User: The target is a DUF3892 domain-containing protein from Halorubrum: MPNPDYVITEVSYDNDHSRITHVKRAVYDDSENTFGSESVTSRQTVVNSIESGDEYYTVPPDGNGGYTWGDSVDVVNINGEKFIRTDGNRVRGDNLGELPEF
The starting nanobody is: QVQLVESGGGLVQAGGSLTLSCVASGRTFSTYNMGWFRQAPGKEREFVAAIGSSSRKTNYADSVKGRFTISRDDAKNTVYLQMNSLKPEETAVYYCAALKGLGFPYRVSSYNYWGQGTQVTVSS

Structure prediction before any mutation:
């Protein structure tokens, strides 16, 4: 069972759909398997949070009004530029899988 | 998979108290996070309070903090809402709800099962 510090429910991309600008995140409550207050959080805050040791997972919709566990979110550094990804690929671009967009 | 029946509603004067009960039947009550919601005439259903399945962690709407207390008794498959210092604007139908799995305990959309509701009327 995943036990992250935060979950990501939604993602916002720039106009080119090449870079994440913001996410919606919530604190994960492992004692209840529930989410705390949701907030719109900048890409840079997510990067800084992960680099400080916070653990993130995506939680896509399960199709029934609830959520299911997605994947852990990592920071990938390619030639000094940082990207946030769930697939482990060293590709120059952000990718959090298929999440609802806002 | 679970049926919820609220009771304890009624007419009370402002400043008074009521205790609402919600009895669950069907599958295991102890695995659900439980919540209370309310809907006043002409308004959307809104969050009141929630209580966790394992840790007993509670959440309250800001408007009721300090006056309302949610609790549960898993042996009786019952969740309670103690309402003190009631205000006329708290007149509403109060609903019990159950959440299974991942979700937001303060959101209507996260809850899978709902009771029929019990009317609370607070007179001035």
């Amino acid at each position: 069972m995943p036990n992250p510090d935060y979950v990501i429910t939604e993602v916002s991309y720039d106009n080119d759909h090449s870079r994440i600008t913001h996410v919606k995140r919530a604190v994960y409550d492992d004692s209840e398997n529930t989410f705390g207050s949701e907030s719109v959080t900048s890409r840079q805050t997510v990067v800084n949070s992960i680099e400080s040791g916070d653990e993130y997972y995506t939680v896509p919709p399960d199709g029934n009004g609830g959520y299911t566990w997605g994947d852990s979110v990592d920071v990938v550094n390619i030639n000094g530029e940082k990207f946030i990804r769930t697939d482990g690929n060293r590709v120059r671009g952000d990718n959090l899988g298929e999440l609802p967009e806002f | 998979q679970v049926q919820l029946v609220e009771s304890g509603g009624g007419l009370v004067q402002a400043g008074g108290s009521l205790t609402l009960s919600c009895v669950a039947s069907g599958r295991t009550f102890s695995t659900y996070n439980m919540g209370w919601f309310r809907q006043a005439p002409g308004k959307e259903r809104e969050f009141v309070a929630a209580i966790g399945s394992s840790s007993r962690k509670t959440n309250y709407a800001d408007s009721v903090k300090g006056r309302f207390t949610i609790s549960r008794d898993d042996a009786k498959n019952t969740v309670y809402l103690q309402m003190n210092s009631l205000k006329p604007e708290e007149t509403a139908v109060y609903y019990c709800a159950a959440l299974k799995g991942l979700g937001f305990p303060y959101r209507v959309s996260s809850y899978n099962y709902w009771g029929q509701g019990t009317q609370v009327t607070v007179s001035s």
Where do they meet?

Expert: With each chain numbered sequentially, the binder's CDR1 and CDR2 gather around target D29, S31 and E32. CDR3 lies along target residues 33 to 38 and reaches Y67 to W69. All structures and binding outcomes here are computed, not measured.

User: What does the binder mutant L102E+Y106S do?

Expert: In CDR3, L102 rests against target N33, F35, Y67, T68 and W69, while Y106 covers target G36 and S37 and hydrogen-bonds to the G36 and E38 backbone. The pair is predicted to be severely damaging, with no reliable placement. Losing two hydrophobic surfaces may explain it.

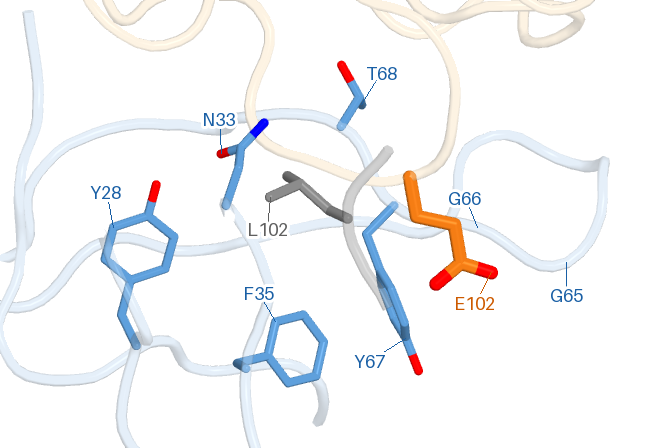
L102E near target F35 and Y67, with the old side chain gray, the new one orange and target residues blue. Each close-up shows one of several predicted models, with close polar atoms joined by dashes; the text goes by what most predictions agree on, which may be fewer bonds.

User: And S54M+Y106F?

Expert: S54, in CDR2, hydrogen-bonds to the target's S31 backbone, and Y106 covers G36 and S37. The mutant is predicted to stabilize the complex and becomes the best design so far. M54 touches target S31 and E32, while F106 keeps the ring contacts without the hydrogen bonds. The hydroxyl seems dispensable, though neither substitution can be credited alone.

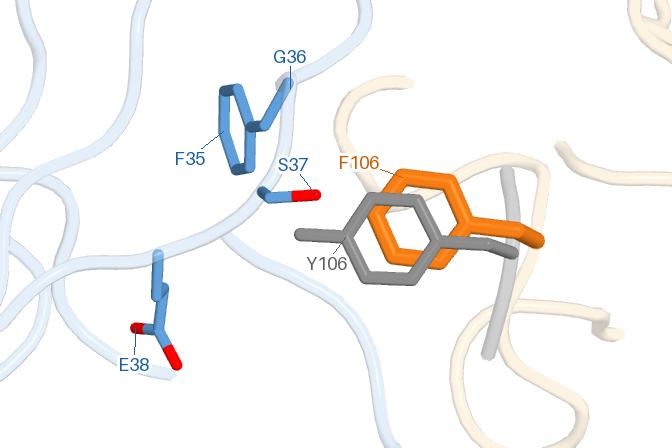
Y106F beside target G36, S37 and E38.

User: What about F104H?

Expert: F104, in CDR3, sits among target T9, F35, G36, E38 and Y67. Histidine is far less likely to bind, by the model, which finds no convincing arrangement. A smaller, polar ring probably suits this partly aromatic patch poorly.

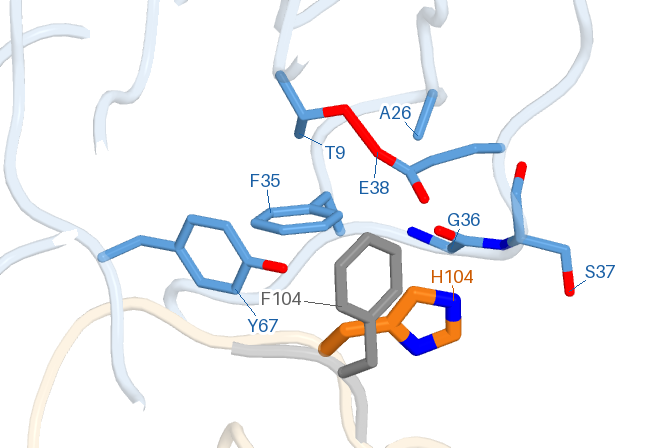
F104H among target T9, F35 and Y67.

User: How does S53D+S55D fare?

Expert: Both CDR2 serines hydrogen-bond to target E32. The substitutions are predicted to destabilize the complex greatly, leaving its geometry uncertain. Two carboxylates beside a glutamate plausibly repel it.

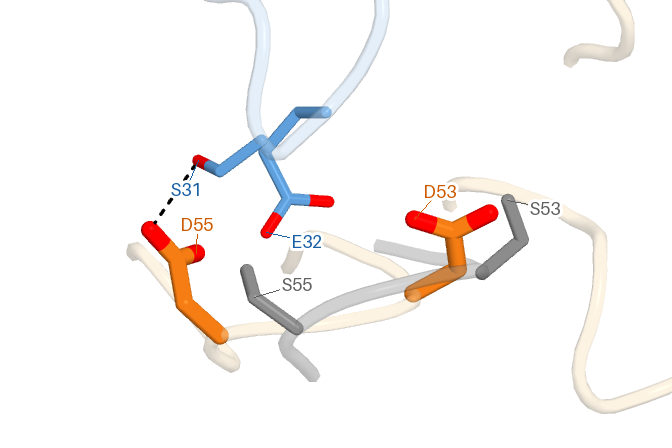
S53D+S55D near target S31 and E32.

User: And L102Y+G103Y?

Expert: L102 contacts the target's aromatic cluster, and G103 forms a backbone-to-backbone hydrogen bond with target F35. This mutant is predicted to be highly damaging and has no dependable pose. Two large rings may crowd that close approach.

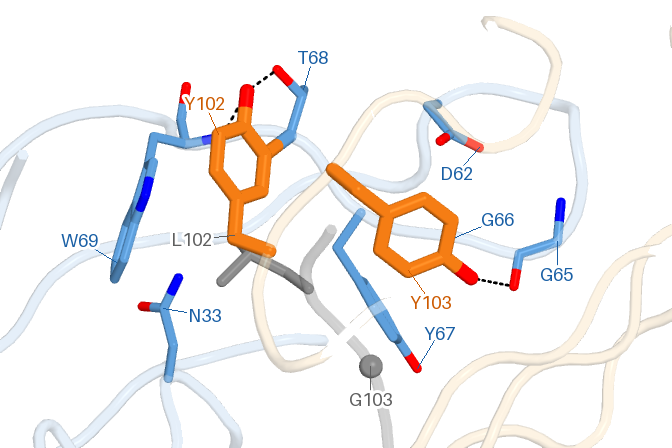
L102Y+G103Y near target N33, Y67 and W69.

User: What happens with G103A?

Expert: Here only the glycine bonded to target F35 changes. Alanine is predicted to be advantageous and is carried forward. The bond persists, L102 gains contact with target Y28 and a backbone bond to Y67, and F104 reaches target A26. The methyl may steady the loop in a shape that fits.

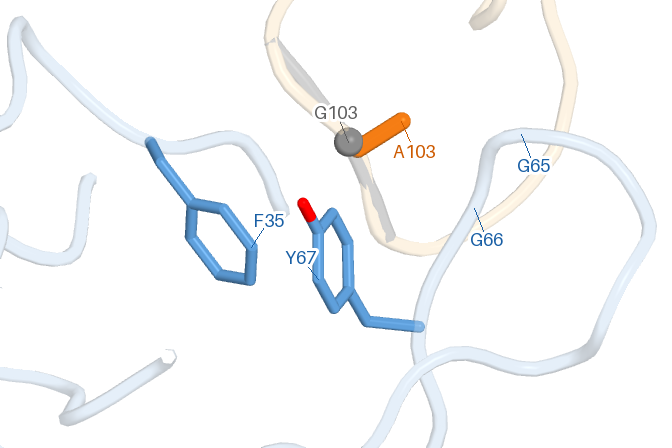
G103A beside target F35 and Y67.

User: And S53K?

Expert: S53 bonds to target E32 through its backbone. Lysine is more likely to bind, by the model, and joins the best design so far. It keeps that bond and adds one to the E32 backbone, while binder K57 loses its own to E32. Positive charge may suit this acidic loop, although K53 shows no salt bridge.

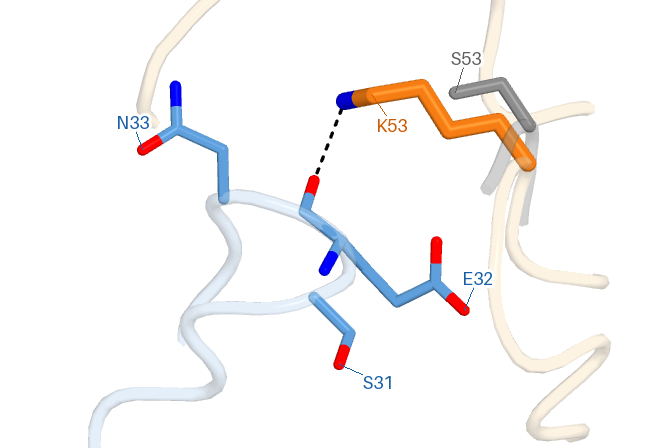
S53K beside target S31, E32 and N33.

User: What about A103G+F104H?

Expert: A103 holds the backbone bond to target F35, and F104 lies between target T9 and Y67. A large destabilization is predicted, with no trustworthy placement. This undoes the helpful alanine and repeats a histidine that is damaging alone, so both may contribute.

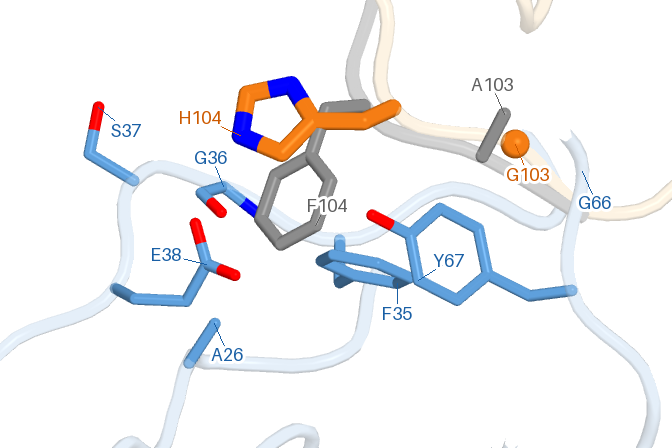
A103G+F104H near target F35, E38 and Y67.

User: How about S55Q+A103L?

Expert: S55 bonds to target E32 through backbone and side chain, and A103 pairs with target F35. The mutant is far less likely to bind, by the model, and its position is unresolved. Either longer side chain could obstruct these short-range bonds.

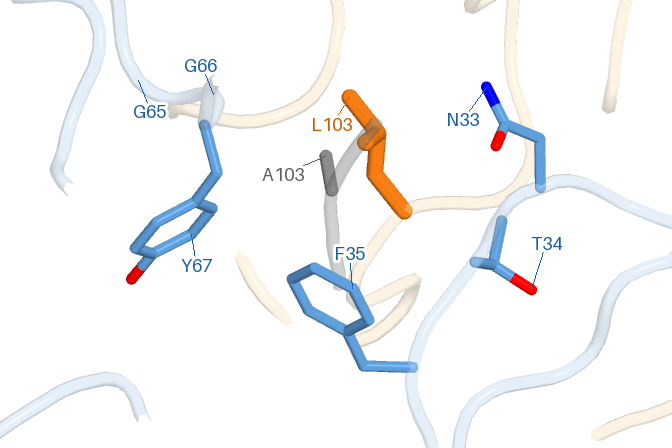
A103L, laid onto the earlier design's pose, near target F35 and Y67.

User: And M54E+L102G?

Expert: M54 touches target S31 and bonds to E32, while L102 spans the patch from target Y28 to W69. The pair is predicted to be very damaging, yielding no credible pose. Glycine removes the hydrophobic side chain and glutamate brings like charge near E32, and either could be responsible.

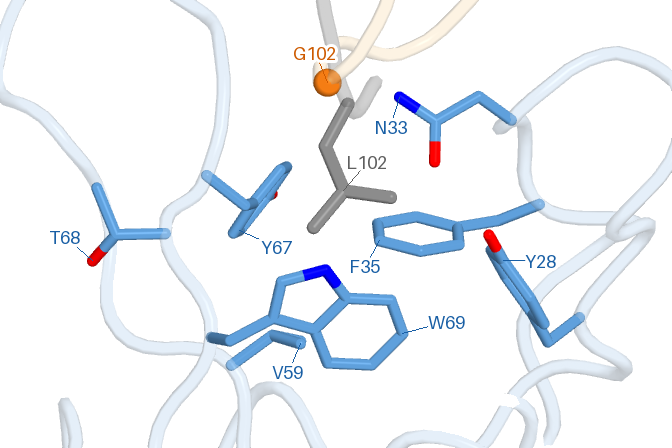
L102G, laid onto the earlier design's pose, near target Y28, F35 and W69.

User: What does L102P do?

Expert: L102 touches target Y28, N33, F35, Y67, T68 and W69. Proline is predicted to destabilize the complex. It keeps the Y67 backbone bond but misses Y28 and T68, while binder F106 loses target S37 and binder R107 loses a hydrogen bond to Y67. The compact ring probably cannot match leucine's reach.

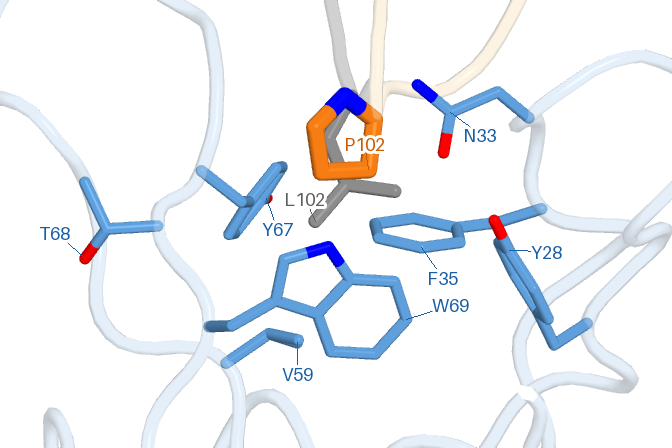
L102P among target Y28, F35, T68 and W69.

User: And A103I?

Expert: A103 lies backbone to backbone with target F35. Isoleucine is predicted to be severely damaging, and no clear arrangement emerges. As a lone substitution, it suggests there is little room beyond a methyl, which also fits the leucine and tyrosine mutants.

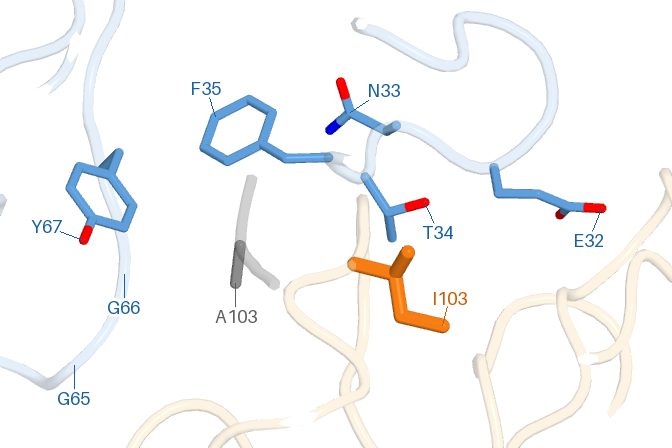
A103I, laid onto the earlier design's pose, near target T34, F35 and Y67.

User: What about F104W+F106M?

Expert: F104 occupies the patch around target F35, and F106 covers target G36 and S37. By the model, this mutant is much less likely to bind. W104 keeps most contacts, reaches target A26 and bonds to the G36 backbone, but M106 makes no lasting contact and R107 loses its Y67 bond. Losing the flat ring at 106 is a plausible cause, though tryptophan may share the blame.

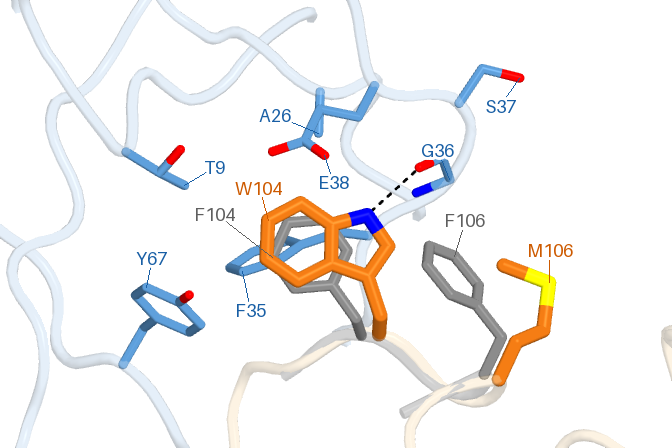
F104W+F106M near target F35, G36 and S37.

User: And N33S+S55G?

Expert: The binder's N33, in CDR1, hydrogen-bonds to the target's E32 backbone, and S55 also bonds to E32. The pair is predicted to destabilize the complex strongly. Both replacements only graze the target, and added E32 contacts from binder M54 and K57 apparently cannot replace the lost bonds.

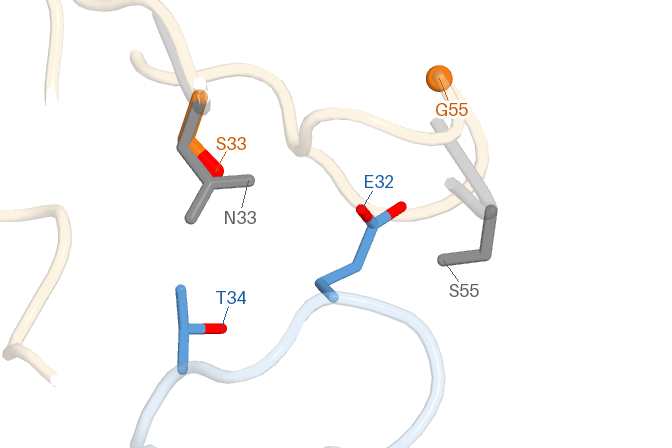
N33S+S55G near target E32 and T34, with the old binder laid onto the new pose.

User: How does M54S+S109P fare?

Expert: M54 touches target S31 and bonds to E32, while S109, in CDR3, just brushes target N64 and G65. The mutant is predicted to be advantageous and becomes the best design so far. S54 regains its bond to the S31 backbone, P109 stays peripheral, and R107 loses its Y67 bond. The restored bond or a stiffer CDR3 could explain the gain.

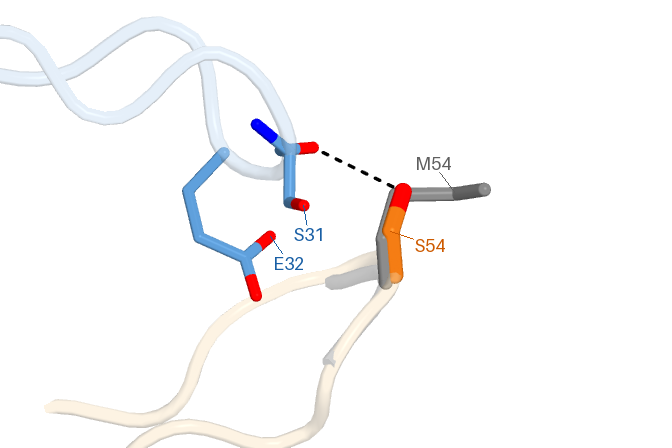
M54S beside target S31 and E32.

User: And P109I+S110L?

Expert: Both CDR3 residues skim target G65, and P109 also N64. The substitutions are predicted to be highly damaging, with no reliable pose. Such faint contacts do not explain this, but the loop's shape may change.

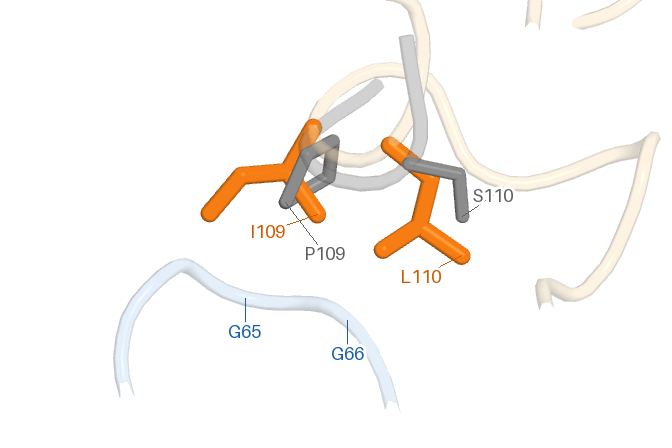
P109I+S110L near target G65 and G66.

User: What about N33H?

Expert: The binder's N33 bonds to the target's E32 backbone. Histidine is less likely to bind, by the model. It leans against target E32 and T34 without that bond, and S54 fits less closely against S31. The amide's geometry probably matters.

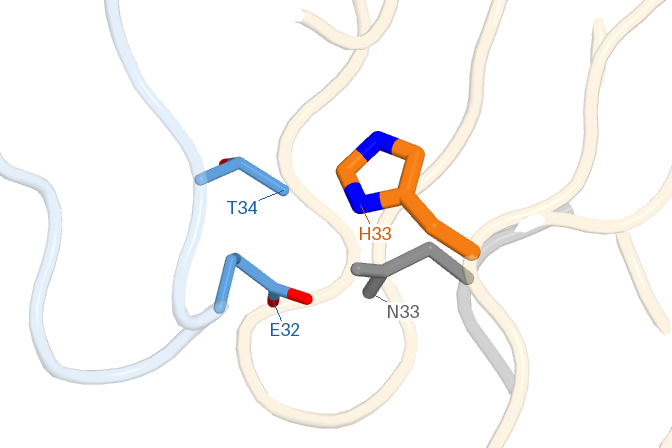
Binder N33H beside target E32 and T34.

User: Which design comes out best overall?

Expert: The one carrying S53K+G103A+Y106F+S109P, with serine restored at 54. It has a confidently modelled interface and is predicted to be far more likely to bind than the start.
Its sequence is: QVQLVESGGGLVQAGGSLTLSCVASGRTFSTYNMGWFRQAPGKEREFVAAIGKSSRKTNYADSVKGRFTISRDDAKNTVYLQMNSLKPEETAVYYCAALKGLAFPFRVPSYNYWGQGTQVTVSS

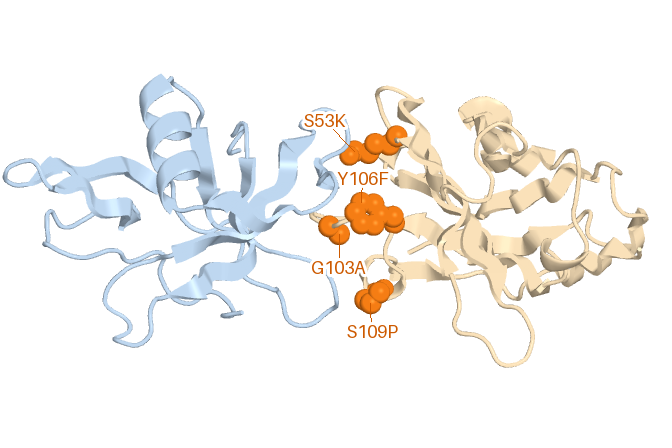
The final complex, target pale blue and binder pale orange, with side chains that differ from the start as orange spheres.

User: What does this target want from a binder?

Expert: The predictions favor a hydrophobic CDR3 around target F35 and Y67: leucine at 102, alanine at 103 and phenylalanine at 104, with a ring at 106 over target G36 and S37. At target S31 and E32, they favor hydrogen bonds from binder N33, K53, S54 and S55. Binder K57 and R107 form salt bridges with target D29 and E38, though neither is varied.

They argue against proline at 102, bulk at 103, and histidine at 104 or binder position 33. On the weaker evidence of paired substitutions, they also disfavor acidic residues at 53 to 55, losing the ring at 106, and large hydrophobic side chains at 109 and 110.